Mutating a helical minibinder against a Bacillus phage related protein

The starting design is a 69-residue minibinder with a short first helix and two longer ones, lying across the target's strands and neighbouring loops and helices. The target is a phage related protein from Bacillus, possibly just one domain of it. Every structure here is computed, not measured, and so is every change in binding, which reflects how a prediction model rates each variant's interface.

Target sequence: MKTDIAFGDLVAVDGYPDRIFFVDARRDVKETDDTGVSTYVEFDLTDAIHGEWILADANDIRLVCRSQFVDEYLDGVDYENYPEPEGTAFHWAEYLPKLPYADTVAKLSEGIKKAWDDMAKKKTEKIDELLDELNDYKRLEAMYGDEEYKAKQVEAKAKLKREVER

Starting binder: RRIRTAEEQLAGFSARERRQILQVLALRRRLRHRRHDSTDPDERDYFSDGIEIARYDYRDLLRDARRSR

Predicted structure:
């Protein structure tokens, strides 16, 4: 039953209620050790709405929608009430620097590619400014040992976290 | 436990590998949300195509990062 789940399908995952995941890869694994041979199937999954990545085996998932119906299915999802992911990996997926655009998005119009690059560039520039600020206060603390510079580092880290999470 | 989070898996990858993987995931998320907000059928089709391409690129990046271990 679950062995027919394939690339592009949507699945639900045990422990992640009300969330749906793309199947991005399937691996049929054969392991050999001193006690014998075992086989299992594991899946790379990505939250369809927020991009959180997990790895699960076939026992943890169930089919929601076949790949050809995914866009129609996702059009019906209420994004405002869709559960927010937990954990730091989601923050990284949302806030990373500029994508290697030429390698990743070949079919989008030039206008869409430019708009995406401009948004990513603005976020990256702000993150870089905050990292530079943080590094400056680290050097000043090391040089002078003042509690003021330690407090400034805490503030810069909080700003950085907020910008990454935006 | 057979479910592993992205954080657990990213700890074993190089900084370059992590950046590439997370950048493609960020693109997929942005395209999905842009498509959701768009009412122009041609624009929605462009976003759907981009999402599909990014899914293949993500799979390949993850596979390649694991092979380099």
């Amino acid at each position: 039953m679950k062995t027919d789940i394939a690339f592009g399908d949507l699945v639900a995952v045990d422990g992640y209620p009300d969330r749906i995941f793309f199947v991005d890869a399937r691996r049929d694994v054969k392991e050999t050790d001193d006690t014998g041979v075992s086989t299992y199937v594991e899946f790379d999954l990505t939250d369809a709405i927020h991009g959180e990545w997990i790895l699960a085996d076939a026992n943890d998932i169930r089919l929601v929608c076949r790949s050809q119906f995914v866009d129609e299915y996702l059009d019906g999802v209420d994004y405002e009430n869709y559960p927010e992911p937990e954990g730091t990996a989601f923050h990284w997926a949302e806030y990373l620097p500029k994508l290697p655009y030429a390698d990743t998005v070949a079919k989008l119009s030039e206008g869409i590619k430019k708009a995406w690059d401009d948004m990513a560039k603005k976020k990256t520039e702000k993150i870089d400014e905050l990292l530079d600020e943080l590094n400056d206060y680290k050097r000043l603390e090391a040089m002078y040992g003042d509690e003021e510079y330690k407090a400034k580092q805490v503030e810069a880290k909080a700003k950085l976290k907020r910008e990454v999470e935006r | 436990r057979r479910i592993r989070t992205a954080e657990e898996q990213l700890a074993g990858f190089s900084a370059r590998e992590r950046r590439q993987i997370l950048q493609v995931l960020a693109l997929r998320r942005r395209l999905r949300h842009r498509r959701h907000d768009s009412t122009d059928p041609d624009e929605r089709d462009y976003f759907s195509d981009g999402i599909e391409i990014a899914r293949y690129d993500y799979r390949d990046l993850l596979r390649d990062a694991r092979r380099s271990r």

The binder's N-terminal stretch pairs its backbone with target W53 and L55, while binder Q9, L10 and F13 gather around that tryptophan. Arginines from helices 2 and 3 meet the target's D24, D44, D71 and D75. Each trial is made on the incumbent, the best design so far, and compared with it.

Trial 1 is R2V, and predicted affinity decreases sharply. Binder R2, in the N-terminal loop, only grazes the target around D57 and D60, yet with valine the model cannot settle on a binding pose. A positive charge near those acids may matter even without a steady salt bridge.

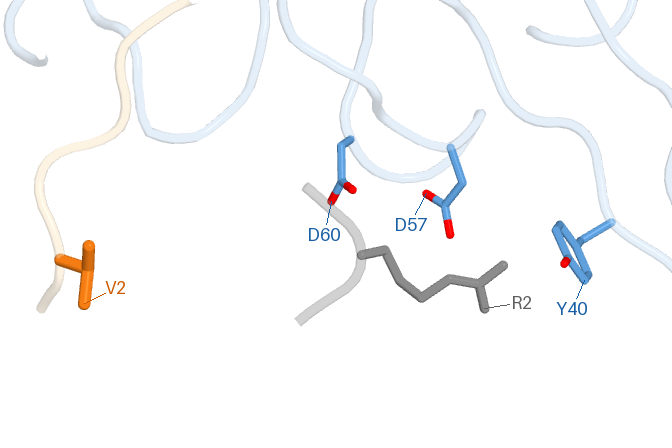
R2V, overlaid on the incumbent's pose near target Y40, D57 and D60, with the old side chain gray, the new one orange and target residues blue. Here and below, any dashes link polar atoms that lie close in one sampled model; the text goes by what most predictions agree on, which may be fewer bonds.

Trial 2 combines I3V, L25Y and R32K, and it underperforms badly in silico, with no reliable pose. Binder I3 had nestled against target Y16, I54, A56 and D60, L25 had skimmed target W53, and R32 had paired with target D71. The trial shrinks the first, enlarges the second and reshapes the charged tip of the third, so blame cannot be assigned.

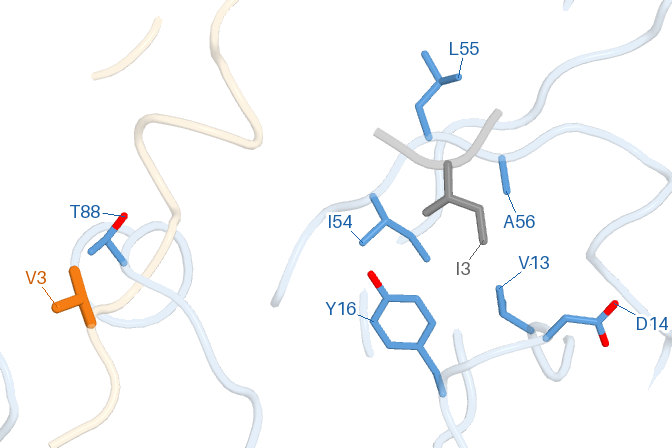
I3V, overlaid on the incumbent's pose beside target Y16, I54 and A56.

Trial 3, Q9A, is predicted to diminish binding greatly. In helix 1, the glutamine lies across target W53 and L55, and the alanine variant has no dependable placement. A methyl group is probably too short to cover that surface.

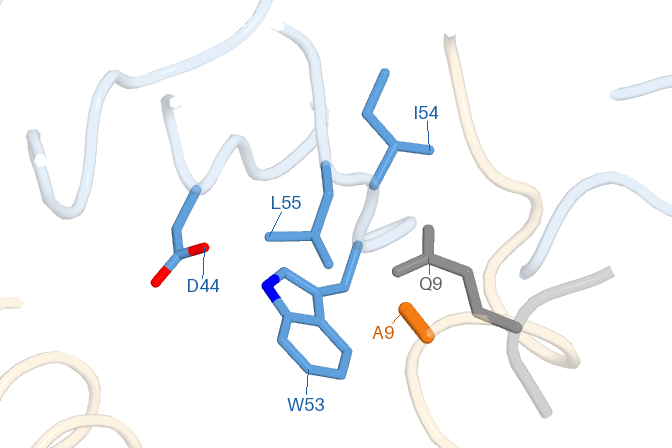
Q9A with target W53, I54 and L55.

In trial 4, H36L proves far inferior by the score. The histidine, late in helix 2, rests against target Y79, whereas leucine leaves the docking uncertain. A flat, polar ring may suit that tyrosine better than a branched aliphatic group.

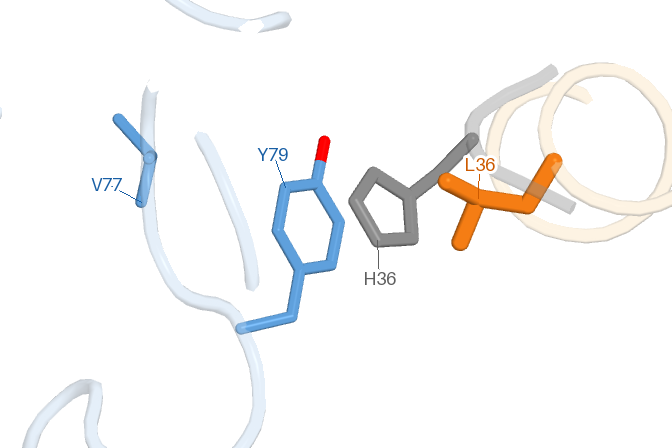
H36L, overlaid on the incumbent's pose near target V77 and Y79.

Trial 5 brings R2T, L10N and V24F, and predicted affinity decreases steeply. No convincing pose emerges. The binder again loses its charge at position 2, trades a hydrophobic contact with target W53 for a polar amide, and gains bulk at position 24, which had no steady contact. Any of these could contribute.

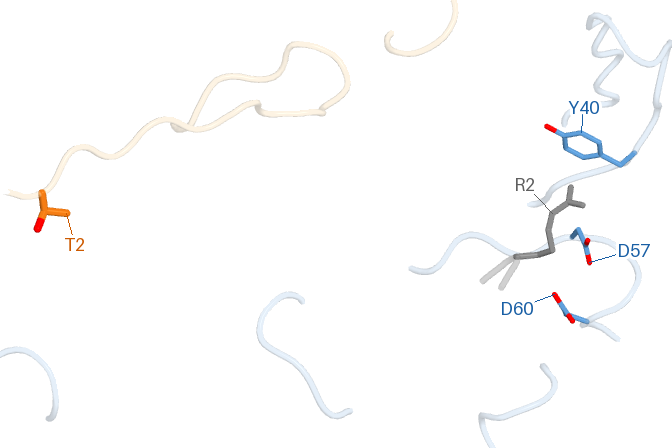
R2T, overlaid on the incumbent's pose near target Y40, D57 and D60.

Trial 6, Q23E, outperforms the starting design in silico and becomes the incumbent. In helix 2, the glutamine touched target P97 and L99, and the glutamate keeps only L99. Binder E7 also loses its hydrogen bond to target T88, so the contacts do not explain the gain.

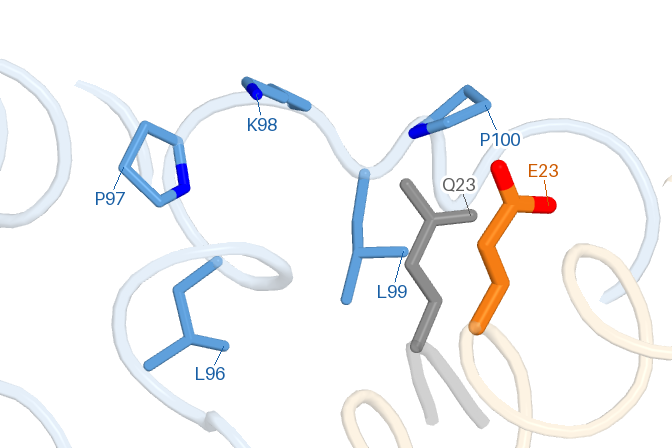
Q23E beside the target loop containing P97, L99 and P100.

With R2L, R35K and Y56F, trial 7 is predicted to diminish binding severely, and the complex no longer docks convincingly. Binder R35 had bridged target D71 and D75, and Y56 had leaned on target F7. Those two swaps look conservative, but they accompany another loss of R2, so their own effects are unknown.

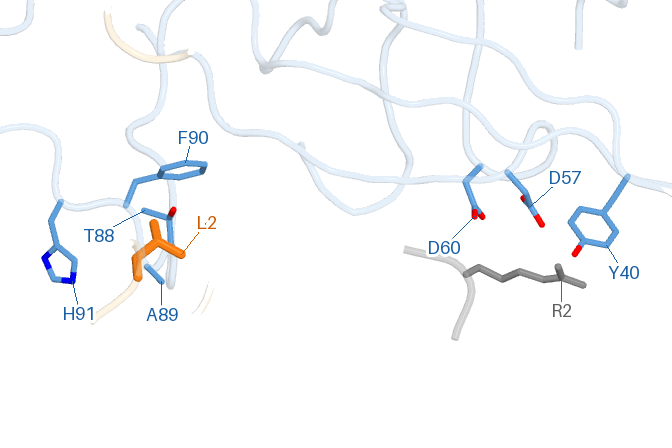
R2L, overlaid on the incumbent's pose near target D57, D60 and F90.

Trial 8 is R32M, which underperforms in silico. Methionine keeps the helix 2 contact with target L74 but gives up the salt bridge to target D71 and the contact with Y79. Binder R55 also loses its bonds to target V23 and D24. The missing charge pairs are a plausible cost in this setting.

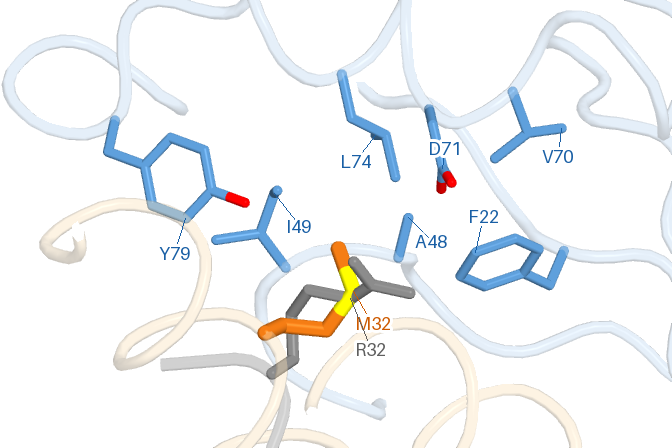
R32M among target A48, D71, L74 and Y79.

Trial 9 makes R2Y, R55Q and R59M, and the result is much inferior by the score, without a trustworthy pose. In the incumbent, both helix 3 arginines touch target F7, and R55 also bonds to the target's V23 backbone and D24 carboxylate. Removing three positive charges near acidic surfaces may be too much, though none is isolated here.

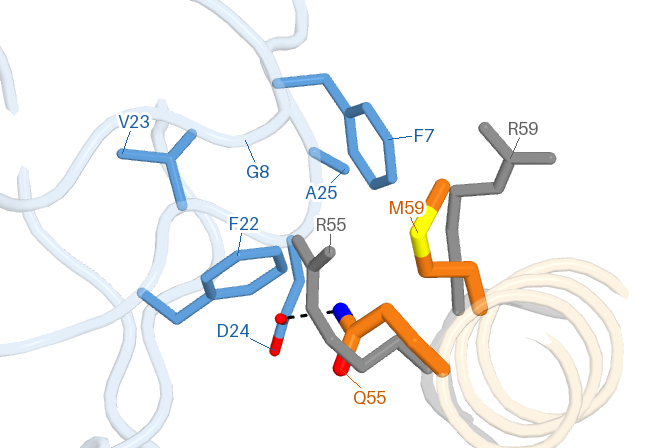
R55Q and R59M near target F7, F22, V23 and D24.

For trial 10, E43L, predicted affinity decreases drastically. This helix 3 glutamate has no steady target contact in the incumbent, yet the leucine variant cannot be placed reliably. The contacts offer no explanation.

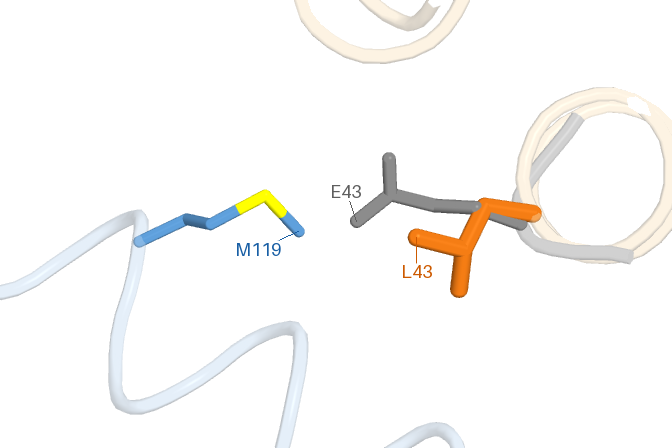
E43L, overlaid on the incumbent's pose near target M119.

Trial 11 combines R28L, R32E and R34K and underperforms by a wide margin in silico, yielding no credible pose. Binder R28 had paired with target D24, R32 with target D71, and R34 had lain against target M119 and K123. Removing one salt bridge and turning another into likely repulsion could account for it, although the mutations cannot be separated.

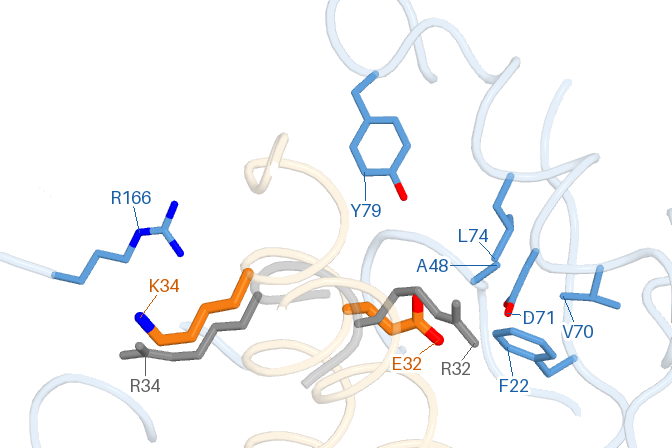
R32E and R34K with target D71, L74, Y79 and R166.

Trial 12, F13H, is inferior by the score. The phenylalanine, in the loop after helix 1, sits against target W53, which histidine only brushes. The pose shifts, and binder Y58 loses its contact with that tryptophan too. A larger, less polar ring seems the better partner.

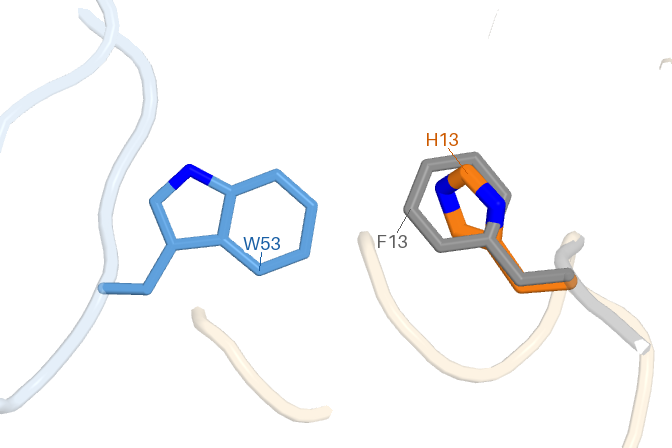
F13H beside target W53, with the old binder overlaid on the new pose.

Trial 13, G50A, is predicted to boost binding and joins Q23E in the incumbent. The glycine had no steady contact, and alanine just reaches target A115. Binder R55 loses its bonds to target V23 and D24, and Y58 its contact with target W53. Since alanine favors helices more than glycine does, the benefit may come from steadying helix 3.

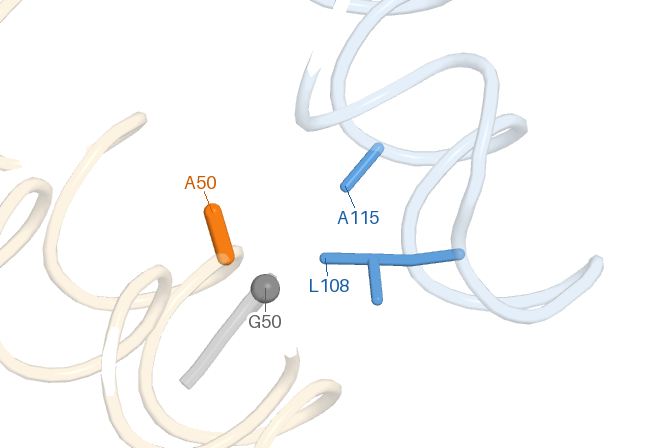
G50A near target L108 and A115.

In trial 14, with A6D, L25F and Y56R, predicted affinity decreases markedly. Binder D6 keeps the backbone pairing with target W53 but loses alanine's contact with target F90. Binder F25 now presses on target W53 and W92, R56 still meets target F7, and R4 loses its salt bridge to target E42. An acid near target E52 may be unwelcome, but that is only one candidate.

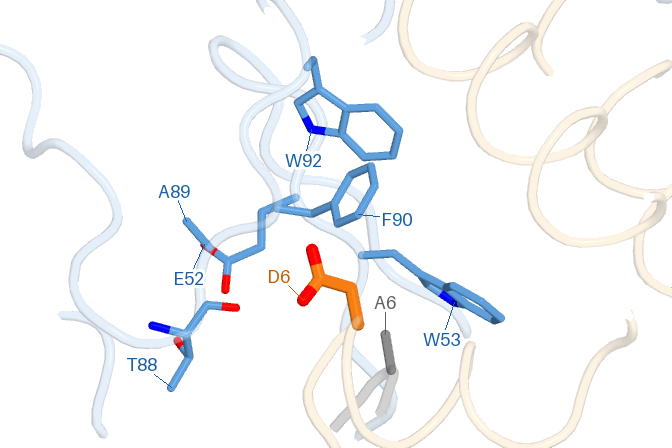
A6D with target E52, W53 and F90.

Trial 15 combines A6Q, R32M and I53A; it is superior by the score, and all three are carried forward. Binder Q6 leaves target F90 but adds a hydrogen bond to the target's W53 backbone. Binder M32 loses the D71 salt bridge but nestles against target A48 and L74 and makes a backbone hydrogen bond with Y79. Binder A53 retains the contact with target I112, while R16, R19 and Q20 newly engage target D103. R32M alone was unfavorable on an earlier incumbent, so either its companions outweigh it or its effect depends on context.

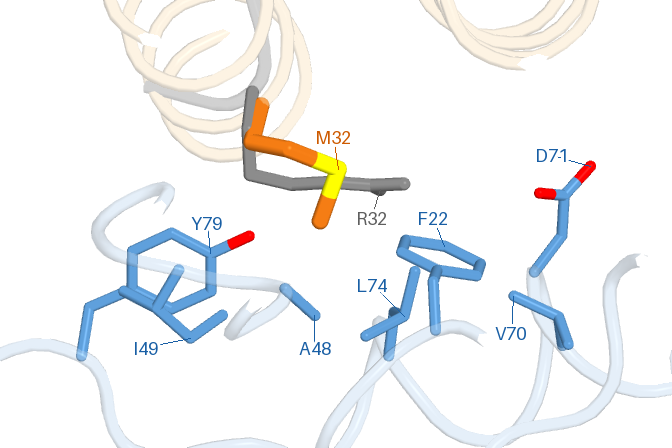
R32M among target A48, I49, D71, L74 and Y79.

Trial 16 is I3M, R4K and S38T, and predicted affinity is essentially unchanged, so the incumbent stays. Binder M3 keeps isoleucine's contacts except target I54. Binder K4 preserves the backbone pairing with target L55 but drops the salt bridge to E42, and position 38 still has no steady contact. The preserved pairing may explain the tolerance.

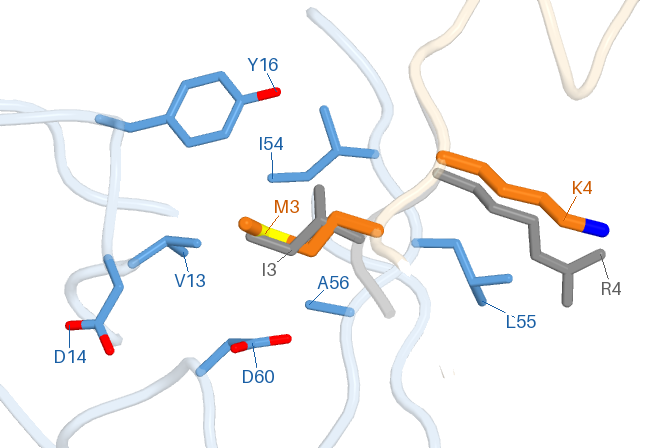
I3M and R4K near target Y16, I54, L55 and A56.

The best design overall is that of trial 15, carrying A6Q, Q23E, R32M, G50A and I53A. It far outperforms the start in silico, and its interface is predicted with confidence.

Final binder: RRIRTQEEQLAGFSARERRQILEVLALRRRLMHRRHDSTDPDERDYFSDAIEAARYDYRDLLRDARRSR

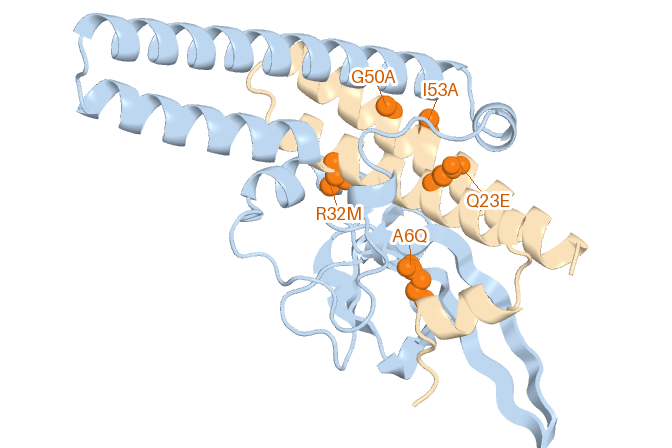
The whole final complex, with the target pale blue, the binder pale orange and side chains that differ from the start as orange spheres.

The predictions favor a binder that pairs its backbone with target W53 and L55 through positions 4 and 6, places a hydrophobic residue at 3, and covers the tryptophan with Q9, L10 and F13. They favor arginines facing the target's acids: binder R16 and R19 at D103, R28 at D24, R35 at D71 and D75, and R66 at D44. Many of these were never tested alone.

Elsewhere, the favored design sets binder H36 against target Y79, nonpolar side chains against target W92, W116 and M119, and alanines at 50 and 53 toward target A115 and I112. Glutamate suits binder positions 23 and 43, which in the final model bond to target T104 and K122, respectively. The predictions argue against trimming Q9, making F13 more polar, replacing H36 with leucine, or swapping the charge of R2 or E43 for a greasy side chain just because it seems to touch little.